The target is 8-oxo-dGTP diphosphatase from Betaproteobacteria.

Target sequence: MEGKPRTVVNVAVGILMRADGHYLLTTRPSDKDYGGYWEFPGGKLEIGETVEQALRRELQEEIGITIGQAYNLRVDMVDYPHALVRLHFCKVLDWAGELTMREGQDFVWTQLPCQASPILPGTLPVLAWLENMPADHNDAA

Starting minibinder sequence: MKLNYTIKELKKMSAEELDKLADELLDYMENVEDPSLEDRQGVYLTLLKLFIVAKDAEVLAKIYKRAKKEQGGELGVIVYAAYYNR

Predicted starting complex, target first:
Amino acid sequence: MEGKPRTVVNVAVGILMRADGHYLLTTRPSDKDYGGYWEFPGGKLEIGETVEQALRRELQEEIGITIGQAYNLRVDMVDYPHALVRLHFCKVLDWAGELTMREGQDFVWTQLPCQASPILPGTLPVLAWLENMPADHNDAA
Amino acid sequence: MKLNYTIKELKKMSAEELDKLADELLDYMENVEDPSLEDRQGVYLTLLKLFIVAKDAEVLAKIYKRAKKEQGGELGVIVYAAYYNR
């Protein structure tokens, strides 16, 4: 129907940081929109989930880790042609388990500026923003 | 031409140099047909970083004006987000 409000899709996004200042990027699975594009890992919230619950479930499913505390970092709204997406970026400094790419992803631990290419469009703003952050602030939640 | 600048590099530039760079990147987008994806994203990243670094309202306004012409294209989505979060 003309004039129908667009659905807002909430997505939890994990910015995993090592003590050496490297961030984890993963590729989108080849069978998804933007397959092969680099992004921070995460996924859509399910009904009734908090952002942290969704992030914990998604990272276990996708990369085989159990995260410690997730710290709310920023929220971006992205206006894609088919949906309004609310990206909840969470900083993650601690996790258990060995990274295992369970969905056929590639991954890289990278400093910023990131050299991975191509990058999911919705990931570009947070990468630019993270590059501007002082290194000592990256250790604080 | 150089398309992809780091935050560190941009912070060393004068306001006049940042203004000129914005013009050059915007002219690149207007005049270059079918840039590589890497080059296009380099331009997008540098424009986003200009929103973070530049303090001059006219620099920000010209980038925003160009983003509006794309009407929901990749640049429009990216620049709007950066513009409102700077």

No binder described here has been made or tested; all structures and binding effects are computed predictions.

## Candidate 1: Leu45→Ala

In the starting design, Leu45 of binder helix 3 rests against the target's Leu124. With Leu45→Ala, predicted binding deteriorates sharply. No reliable binding mode emerges, probably because alanine is too short to maintain the hydrophobic contact. The starting design remains the running best.

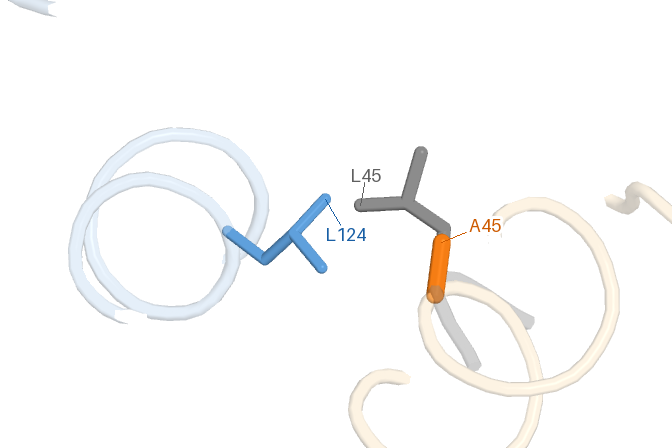
Leu45→Ala beside target Leu124, with the old side chain in gray, the new one in orange and the target's residues in blue. Only one of the repeated predictions is pictured each time, with dashes for its possible hydrogen bonds; the description keeps to bonds found in a majority of the models.

## Candidate 2: Gln41→Met/Ile52→Tyr/Val77→Ser

In binder helix 3, Gln41 touches target Pro118 and Ile119 and hydrogen-bonds to the latter's backbone, while Ile52 meets target Ala128 and Asn132. Val77, in helix 5, grazes target Asp79. The modelled interaction between the target and this triple variant suffers greatly, and the binder cannot be placed with confidence. Methionine's inability to replace the glutamine hydrogen bond may contribute, although no mutation is isolated.

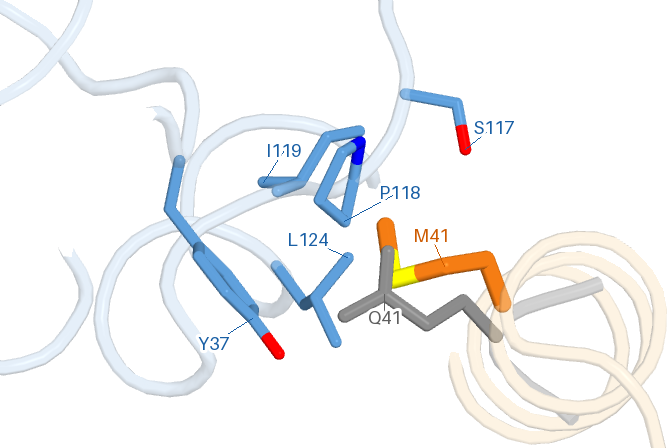
Gln41→Met, overlaid on the earlier pose, with target Tyr37, Ser117, Pro118, Ile119 and Leu124.

## Candidate 3: Tyr44→Leu/Leu48→Lys/Ile78→Leu

These binder positions face one target helix: Tyr44 brushes its Leu124, Leu48 covers its Leu124 and Pro125, and Ile78 also meets Pro125. When all three are replaced, predicted binding goes down steeply, leaving no well-defined complex. Burying a charged lysine against a nonpolar surface is a plausible cause, but the other mutations may share responsibility.

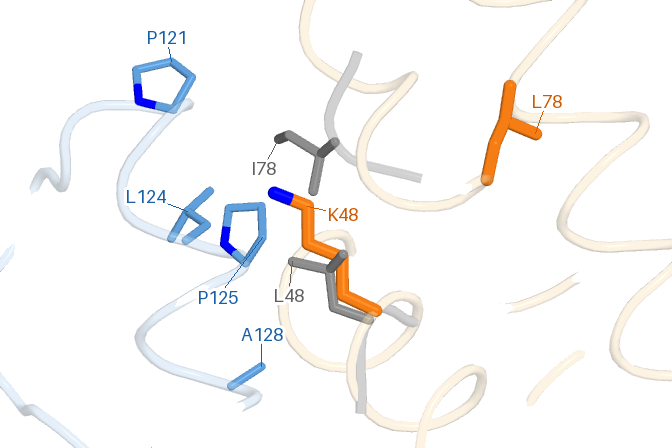
Leu48→Lys and Ile78→Leu, overlaid on the earlier pose, with target Pro121, Leu124, Pro125 and Ala128.

## Candidate 4: Gln41→Met/Glu58→Lys/Val77→Ser

The mutations of binder Gln41, bonded to target Ile119, and Val77, near target Asp79, recur with a charge reversal at Glu58, a helix 4 residue without lasting target contact. The predicted outcome is a large loss of affinity, again without a dependable pose. The pair shared with candidate 2 is the likeliest cause, though its members cannot be separated.

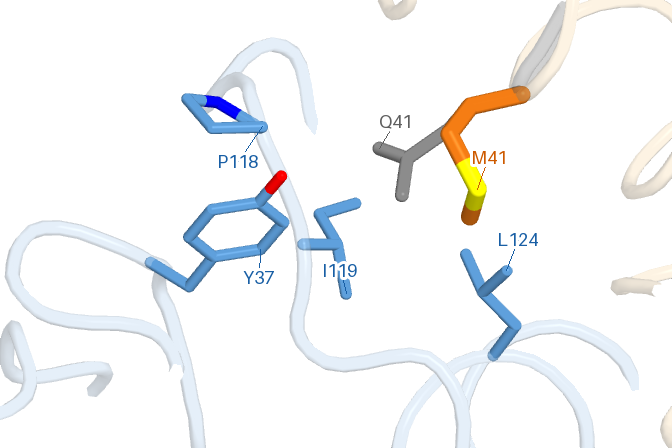
Gln41→Met, overlaid on the earlier pose, with target Tyr37, Pro118, Ile119 and Leu124.

## Candidate 5: Leu37→Met

Leu37, in binder helix 3, lies against the target's Tyr37 and Pro118. With methionine here, predicted binding improves on the running best, and the mutation is carried forward. Met37 keeps the same partners, but the binder shifts, so that its Gln41 gains a hydrogen bond to the backbone of target Ala116 and touches target Ser117 and Leu124. The benefit may come from this overall reseating rather than any particular contact.

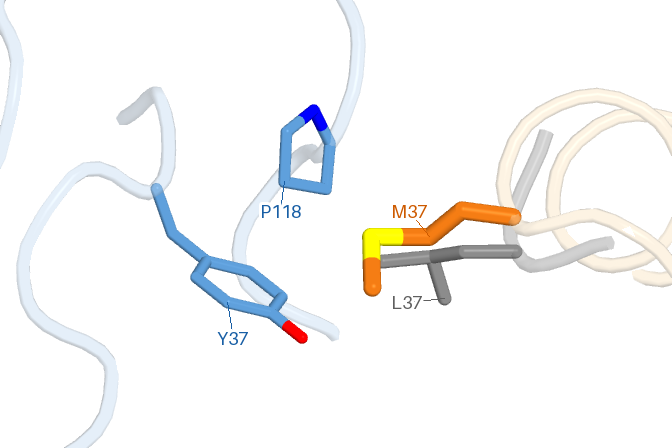
Leu37→Met with target Tyr37 and Pro118.

## Candidate 6: Lys49→Arg

Lys49 of binder helix 3 lies along target Ala128 and Glu131, forming a salt bridge with the glutamate. The computed interaction with the Lys49→Arg variant is essentially unaffected, and lysine stays. Arginine keeps the bridge but leaves Ala128, and binder Gln41 gives up its newly acquired contacts. This suggests that a positive charge suffices here and that those extra Gln41 contacts are not decisive.

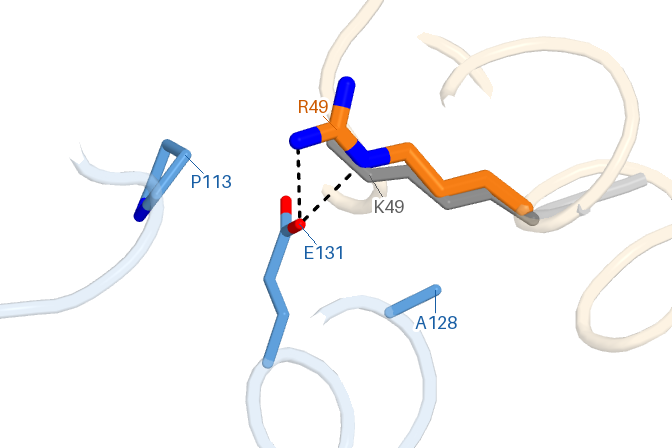
Lys49→Arg with target Pro113, Ala128 and Glu131.

## Candidate 7: Ala81→Val

Ala81, in binder helix 5, touches Val78 on a target strand. With valine in its place, predicted binding goes up, and this candidate becomes the running best. Val81 reaches target Asp76 and Pro125 as well as Val78, while binder Asn85 exchanges simple contact with Asp76 for a hydrogen bond. The added methyl groups probably fill space between the target's strand and helix.

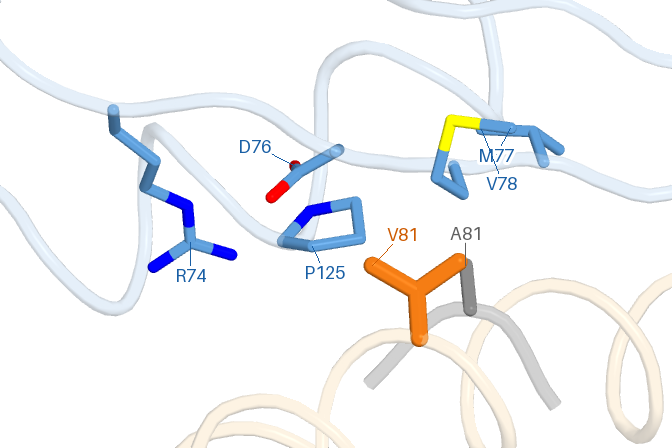
Ala81→Val with target Arg74, Asp76, Met77, Val78 and Pro125.

## Candidate 8: Lys49→Arg with Val81 present

Binder Lys49, still against target Ala128 and paired with Glu131, is again changed to arginine. The prediction is no appreciable change in affinity, so the running best stands. Arg49 retains only the salt bridge, and binder Gln41 trades target Ala116, Ser117 and Leu124 for Pro118. Once more, the exact packing seems to matter little while the charge pair survives.

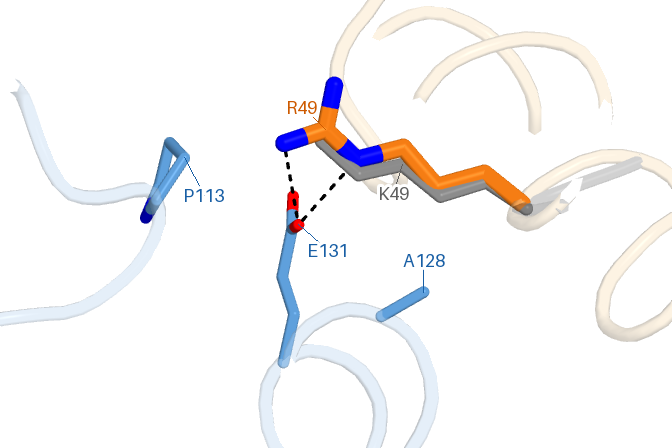
Lys49→Arg beside target Pro113, Ala128 and Glu131.

## Candidate 9: Ile7→Arg

Ile7, in binder helix 1, sits against target Glu131 and Asn132, and its backbone hydrogen-bonds to Glu131. Relative to the running best, modelled binding deteriorates severely with arginine here. Arg7 keeps that bond and adds one to the backbone of target Trp129, while binder Leu45 and Ile52 pick up target Leu112 and Trp129, respectively. However, target Asn132 loses its contact with binder positions 7 and 52 and its hydrogen bond from Lys11. That disruption may outweigh the additions.

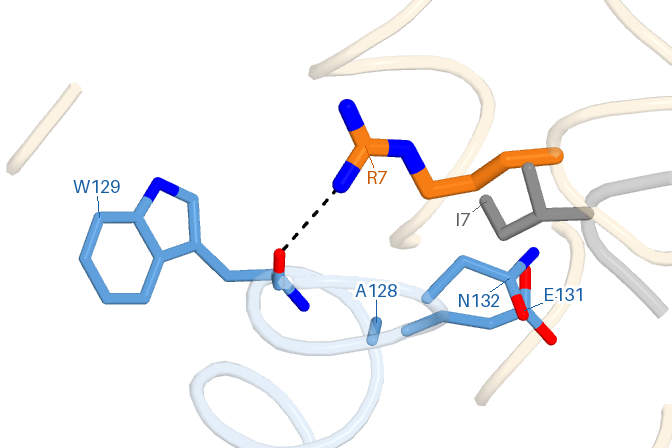
Ile7→Arg with target Ala128, Trp129, Glu131 and Asn132.

## Candidate 10: Gln41→Phe/Tyr44→Gly/Val77→Pro

Binder Gln41 now bonds to the backbone of target Ala116 and Ile119, while Tyr44 leans on target Leu124 and Val77 on target Tyr80. The predicted interaction suffers heavily when all three change, and no credible pose remains. Each mutation could contribute: phenylalanine cannot form the glutamine's hydrogen bonds, glycine removes a packing surface, and both glycine and proline tend to destabilize helices.

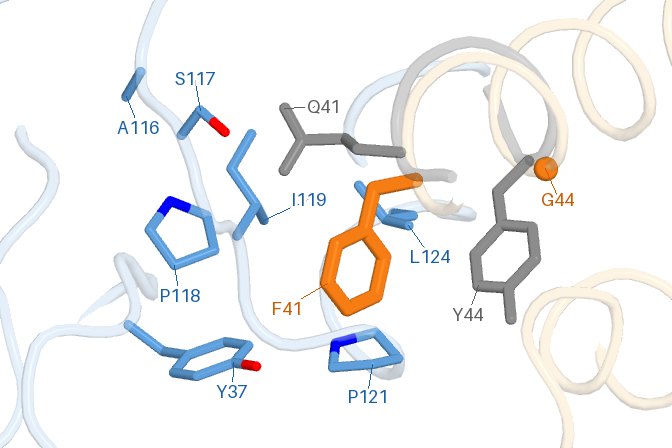
Gln41→Phe and Tyr44→Gly, overlaid on the earlier pose, with target residues including Ala116, Ser117, Ile119 and Leu124.

## Candidate 11: Ile52→Val/Tyr80→Lys/Asn85→Gln

Binder Ile52 contacts target Ala128 and Asn132. In helix 5, the binder's Tyr80 has no stable partner, and Asn85 hydrogen-bonds to target Asp76. With these mutations together, predicted binding goes up, and all three are retained.

Val52 touches only Asn132, and Lys80 forms a salt bridge with target Asp79. Gln85 keeps the Asp76 bond, meets target Arg74 and bonds to the backbone of target Val75. Better polar pairing along this acidic strand plausibly explains the gain, though no single mutation can be credited.

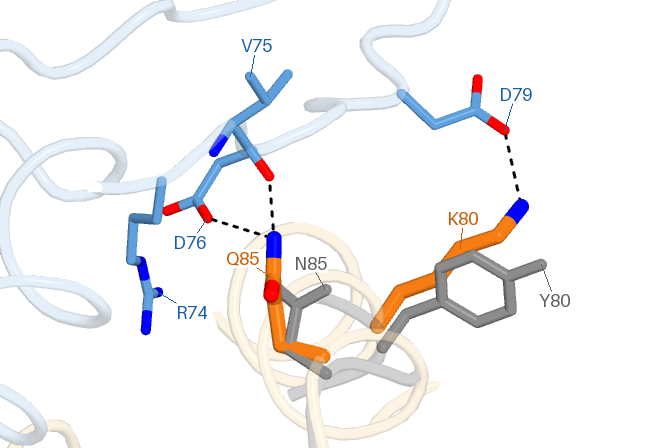
Tyr80→Lys and Asn85→Gln with target Arg74, Val75, Asp76 and Asp79.

## Candidate 12: Met37→Val

In the running best, binder Met37 contacts only target Pro118. For Met37→Val, the predicted outcome is roughly unchanged affinity, and methionine is kept. Valine also reaches Pro118, although binder Gln41 slips away from target Ser117. A shorter nonpolar side chain appears adequate in this background.

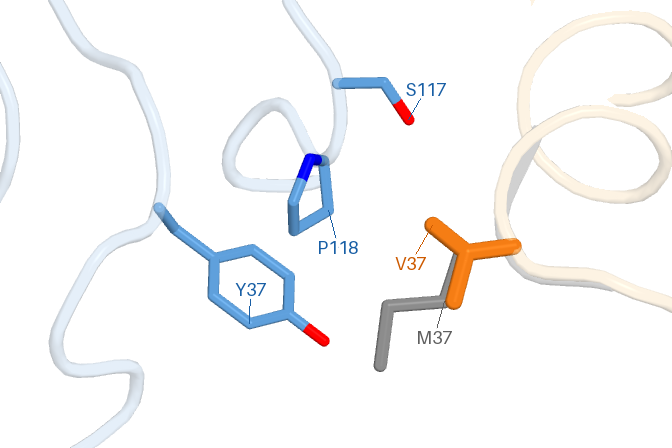
Met37→Val with target Tyr37, Ser117 and Pro118.

## Candidate 13: Val52→Leu

Val52, in binder helix 3, abuts target Asn132. With leucine here, computed binding persists at about the level of the running best, which is retained. Leu52 extends to target Ala128 and Trp129 as well. The wider contact brings no evident reward, suggesting that this site accepts aliphatic residues of different sizes.

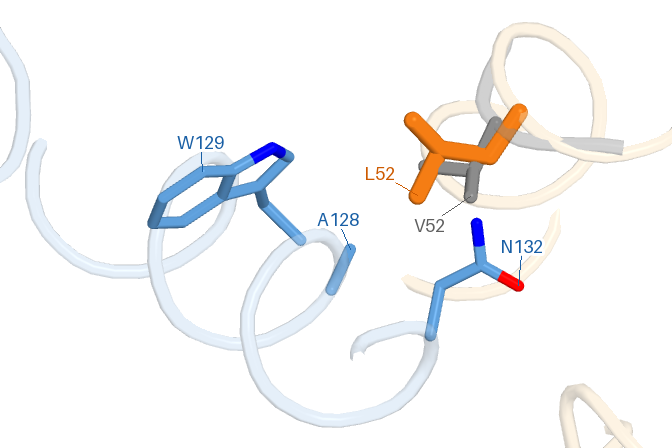
Val52→Leu with target Ala128, Trp129 and Asn132.

## Candidate 14: Gln85→Trp

Binder Gln85 lies against target Arg74 and hydrogen-bonds to target Asp76 and the Val75 backbone. The modelled interaction with the tryptophan variant suffers badly, and no trustworthy arrangement of the complex is found. The rigid indole is probably too bulky for this site and unable to reproduce an amide's hydrogen bonding.

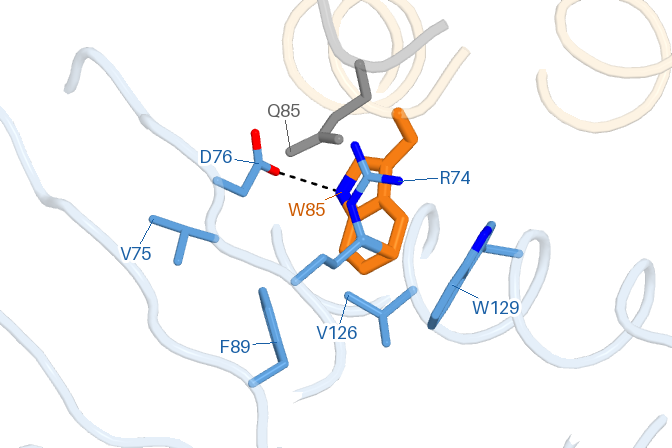
Gln85→Trp with target Arg74, Val75, Asp76, Phe89, Val126 and Trp129.

## Candidate 15: Gln85→Asn

The same glutamine, which spans target Arg74 to Asp76, reverts to the original asparagine. Predicted binding stays about where it was, and Gln85 remains in the running best. Asn85 holds only the hydrogen bond to Asp76, which appears sufficient. The gain in candidate 11 may therefore owe more to its other mutations.

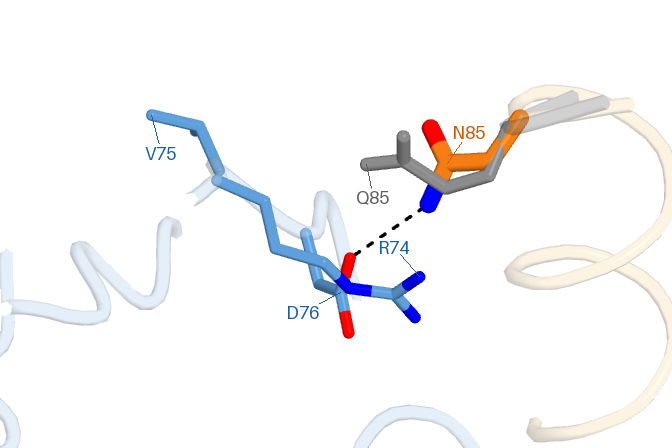
Gln85→Asn with target Arg74, Val75 and Asp76.

## Candidate 16: Thr6→Tyr/Met37→His/Val81→Tyr

Thr6, in a binder loop, only skims target Glu131. Binder Met37 meets target Pro118, and Val81 nestles among target Asp76, Val78 and Pro125. The prediction for the combined mutations is a large loss of affinity.

Tyr6 finds target Pro113 and His37 keeps Pro118, but Tyr81 abandons the valine's partners for target Met77. Binder Val77, Lys80 and Gln85 also lose their packing against the target strand. An oversized residue at position 81 may be prying helix 5 away, although its effect is not isolated.

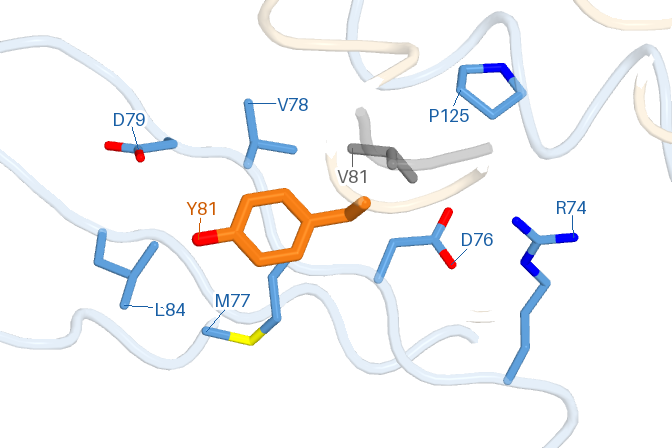
Val81→Tyr with target residues including Asp76, Met77, Val78 and Pro125.

## Candidate 17: Glu74→Asp

Glu74, in binder helix 5, hydrogen-bonds to target Tyr34 and rests on target Pro121. With aspartate, predicted binding deteriorates greatly relative to the running best. Asp74 preserves both interactions, but binder Lys49 loses target Ala128 and binder Ile78 loses target Pro125. The shorter side chain might pull the binder out of position, yet the contacts do not fully explain so large an effect.

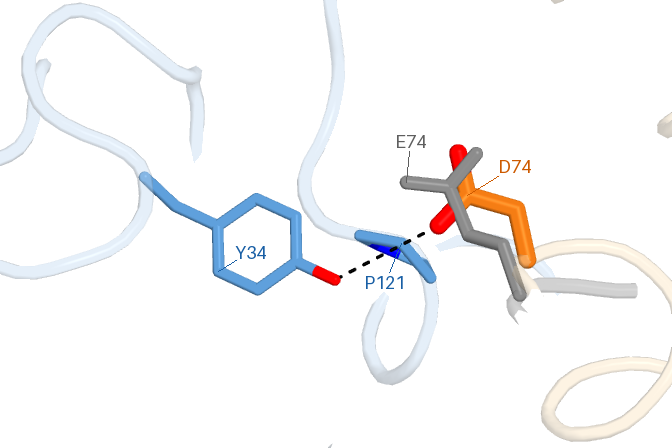
Glu74→Asp with target Tyr34 and Pro121.

## The resulting design and the target's preferences

The best design overall is candidate 11, which carries Leu37→Met/Ile52→Val/Tyr80→Lys/Ala81→Val/Asn85→Gln. It is predicted to bind far better than the starting design, with a confidently modelled interface.

Final sequence: MKLNYTIKELKKMSAEELDKLADELLDYMENVEDPSMEDRQGVYLTLLKLFVVAKDAEVLAKIYKRAKKEQGGELGVIVKVAYYQR

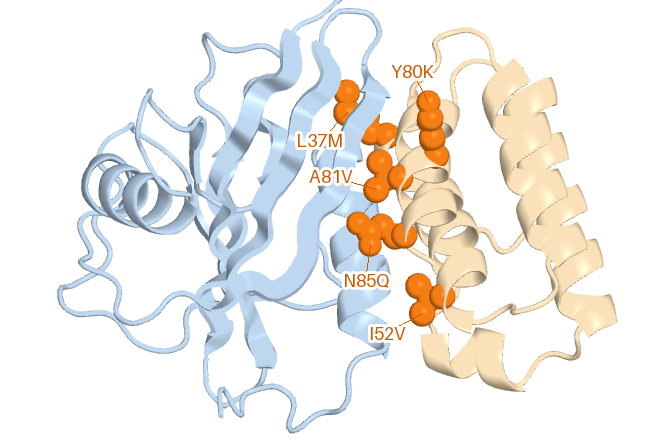
The whole final complex, with the target in pale blue, the binder in pale orange and the side chains that differ from the start as orange spheres.

The predictions favor a hydrophobic centre in which binder Tyr44, Leu45, Leu48 and Ile78 cover the target helix bearing Pro121, Leu124 and Pro125, with the most direct evidence for Leu45. Beside it, position 81 does best with valine, a compact nonpolar residue that bridges the target's strand and helix.

Around this centre, they favor polar binder residues of suitable reach: Gln41 for the target's loop backbone, glutamate rather than aspartate at 74 for target Tyr34, and either amide at 85 for target Asp76. Lysine or arginine at 49 complements target Glu131, and Lys80 probably helps by pairing with target Asp79. Binder Ile7 and Lys11 hold target Asn132, while positions 37 and 52 allow some choice, accepting methionine or valine and valine or leucine, respectively.

The predictions disfavor shortening Leu45 or Glu74, and placing arginine at 7 or tryptophan at 85. On the weaker evidence of combined mutations, they also argue against replacing Gln41 or Val77, burying a charge at 48, crowding 81 with an aromatic ring, and putting glycine or proline into the interface helices.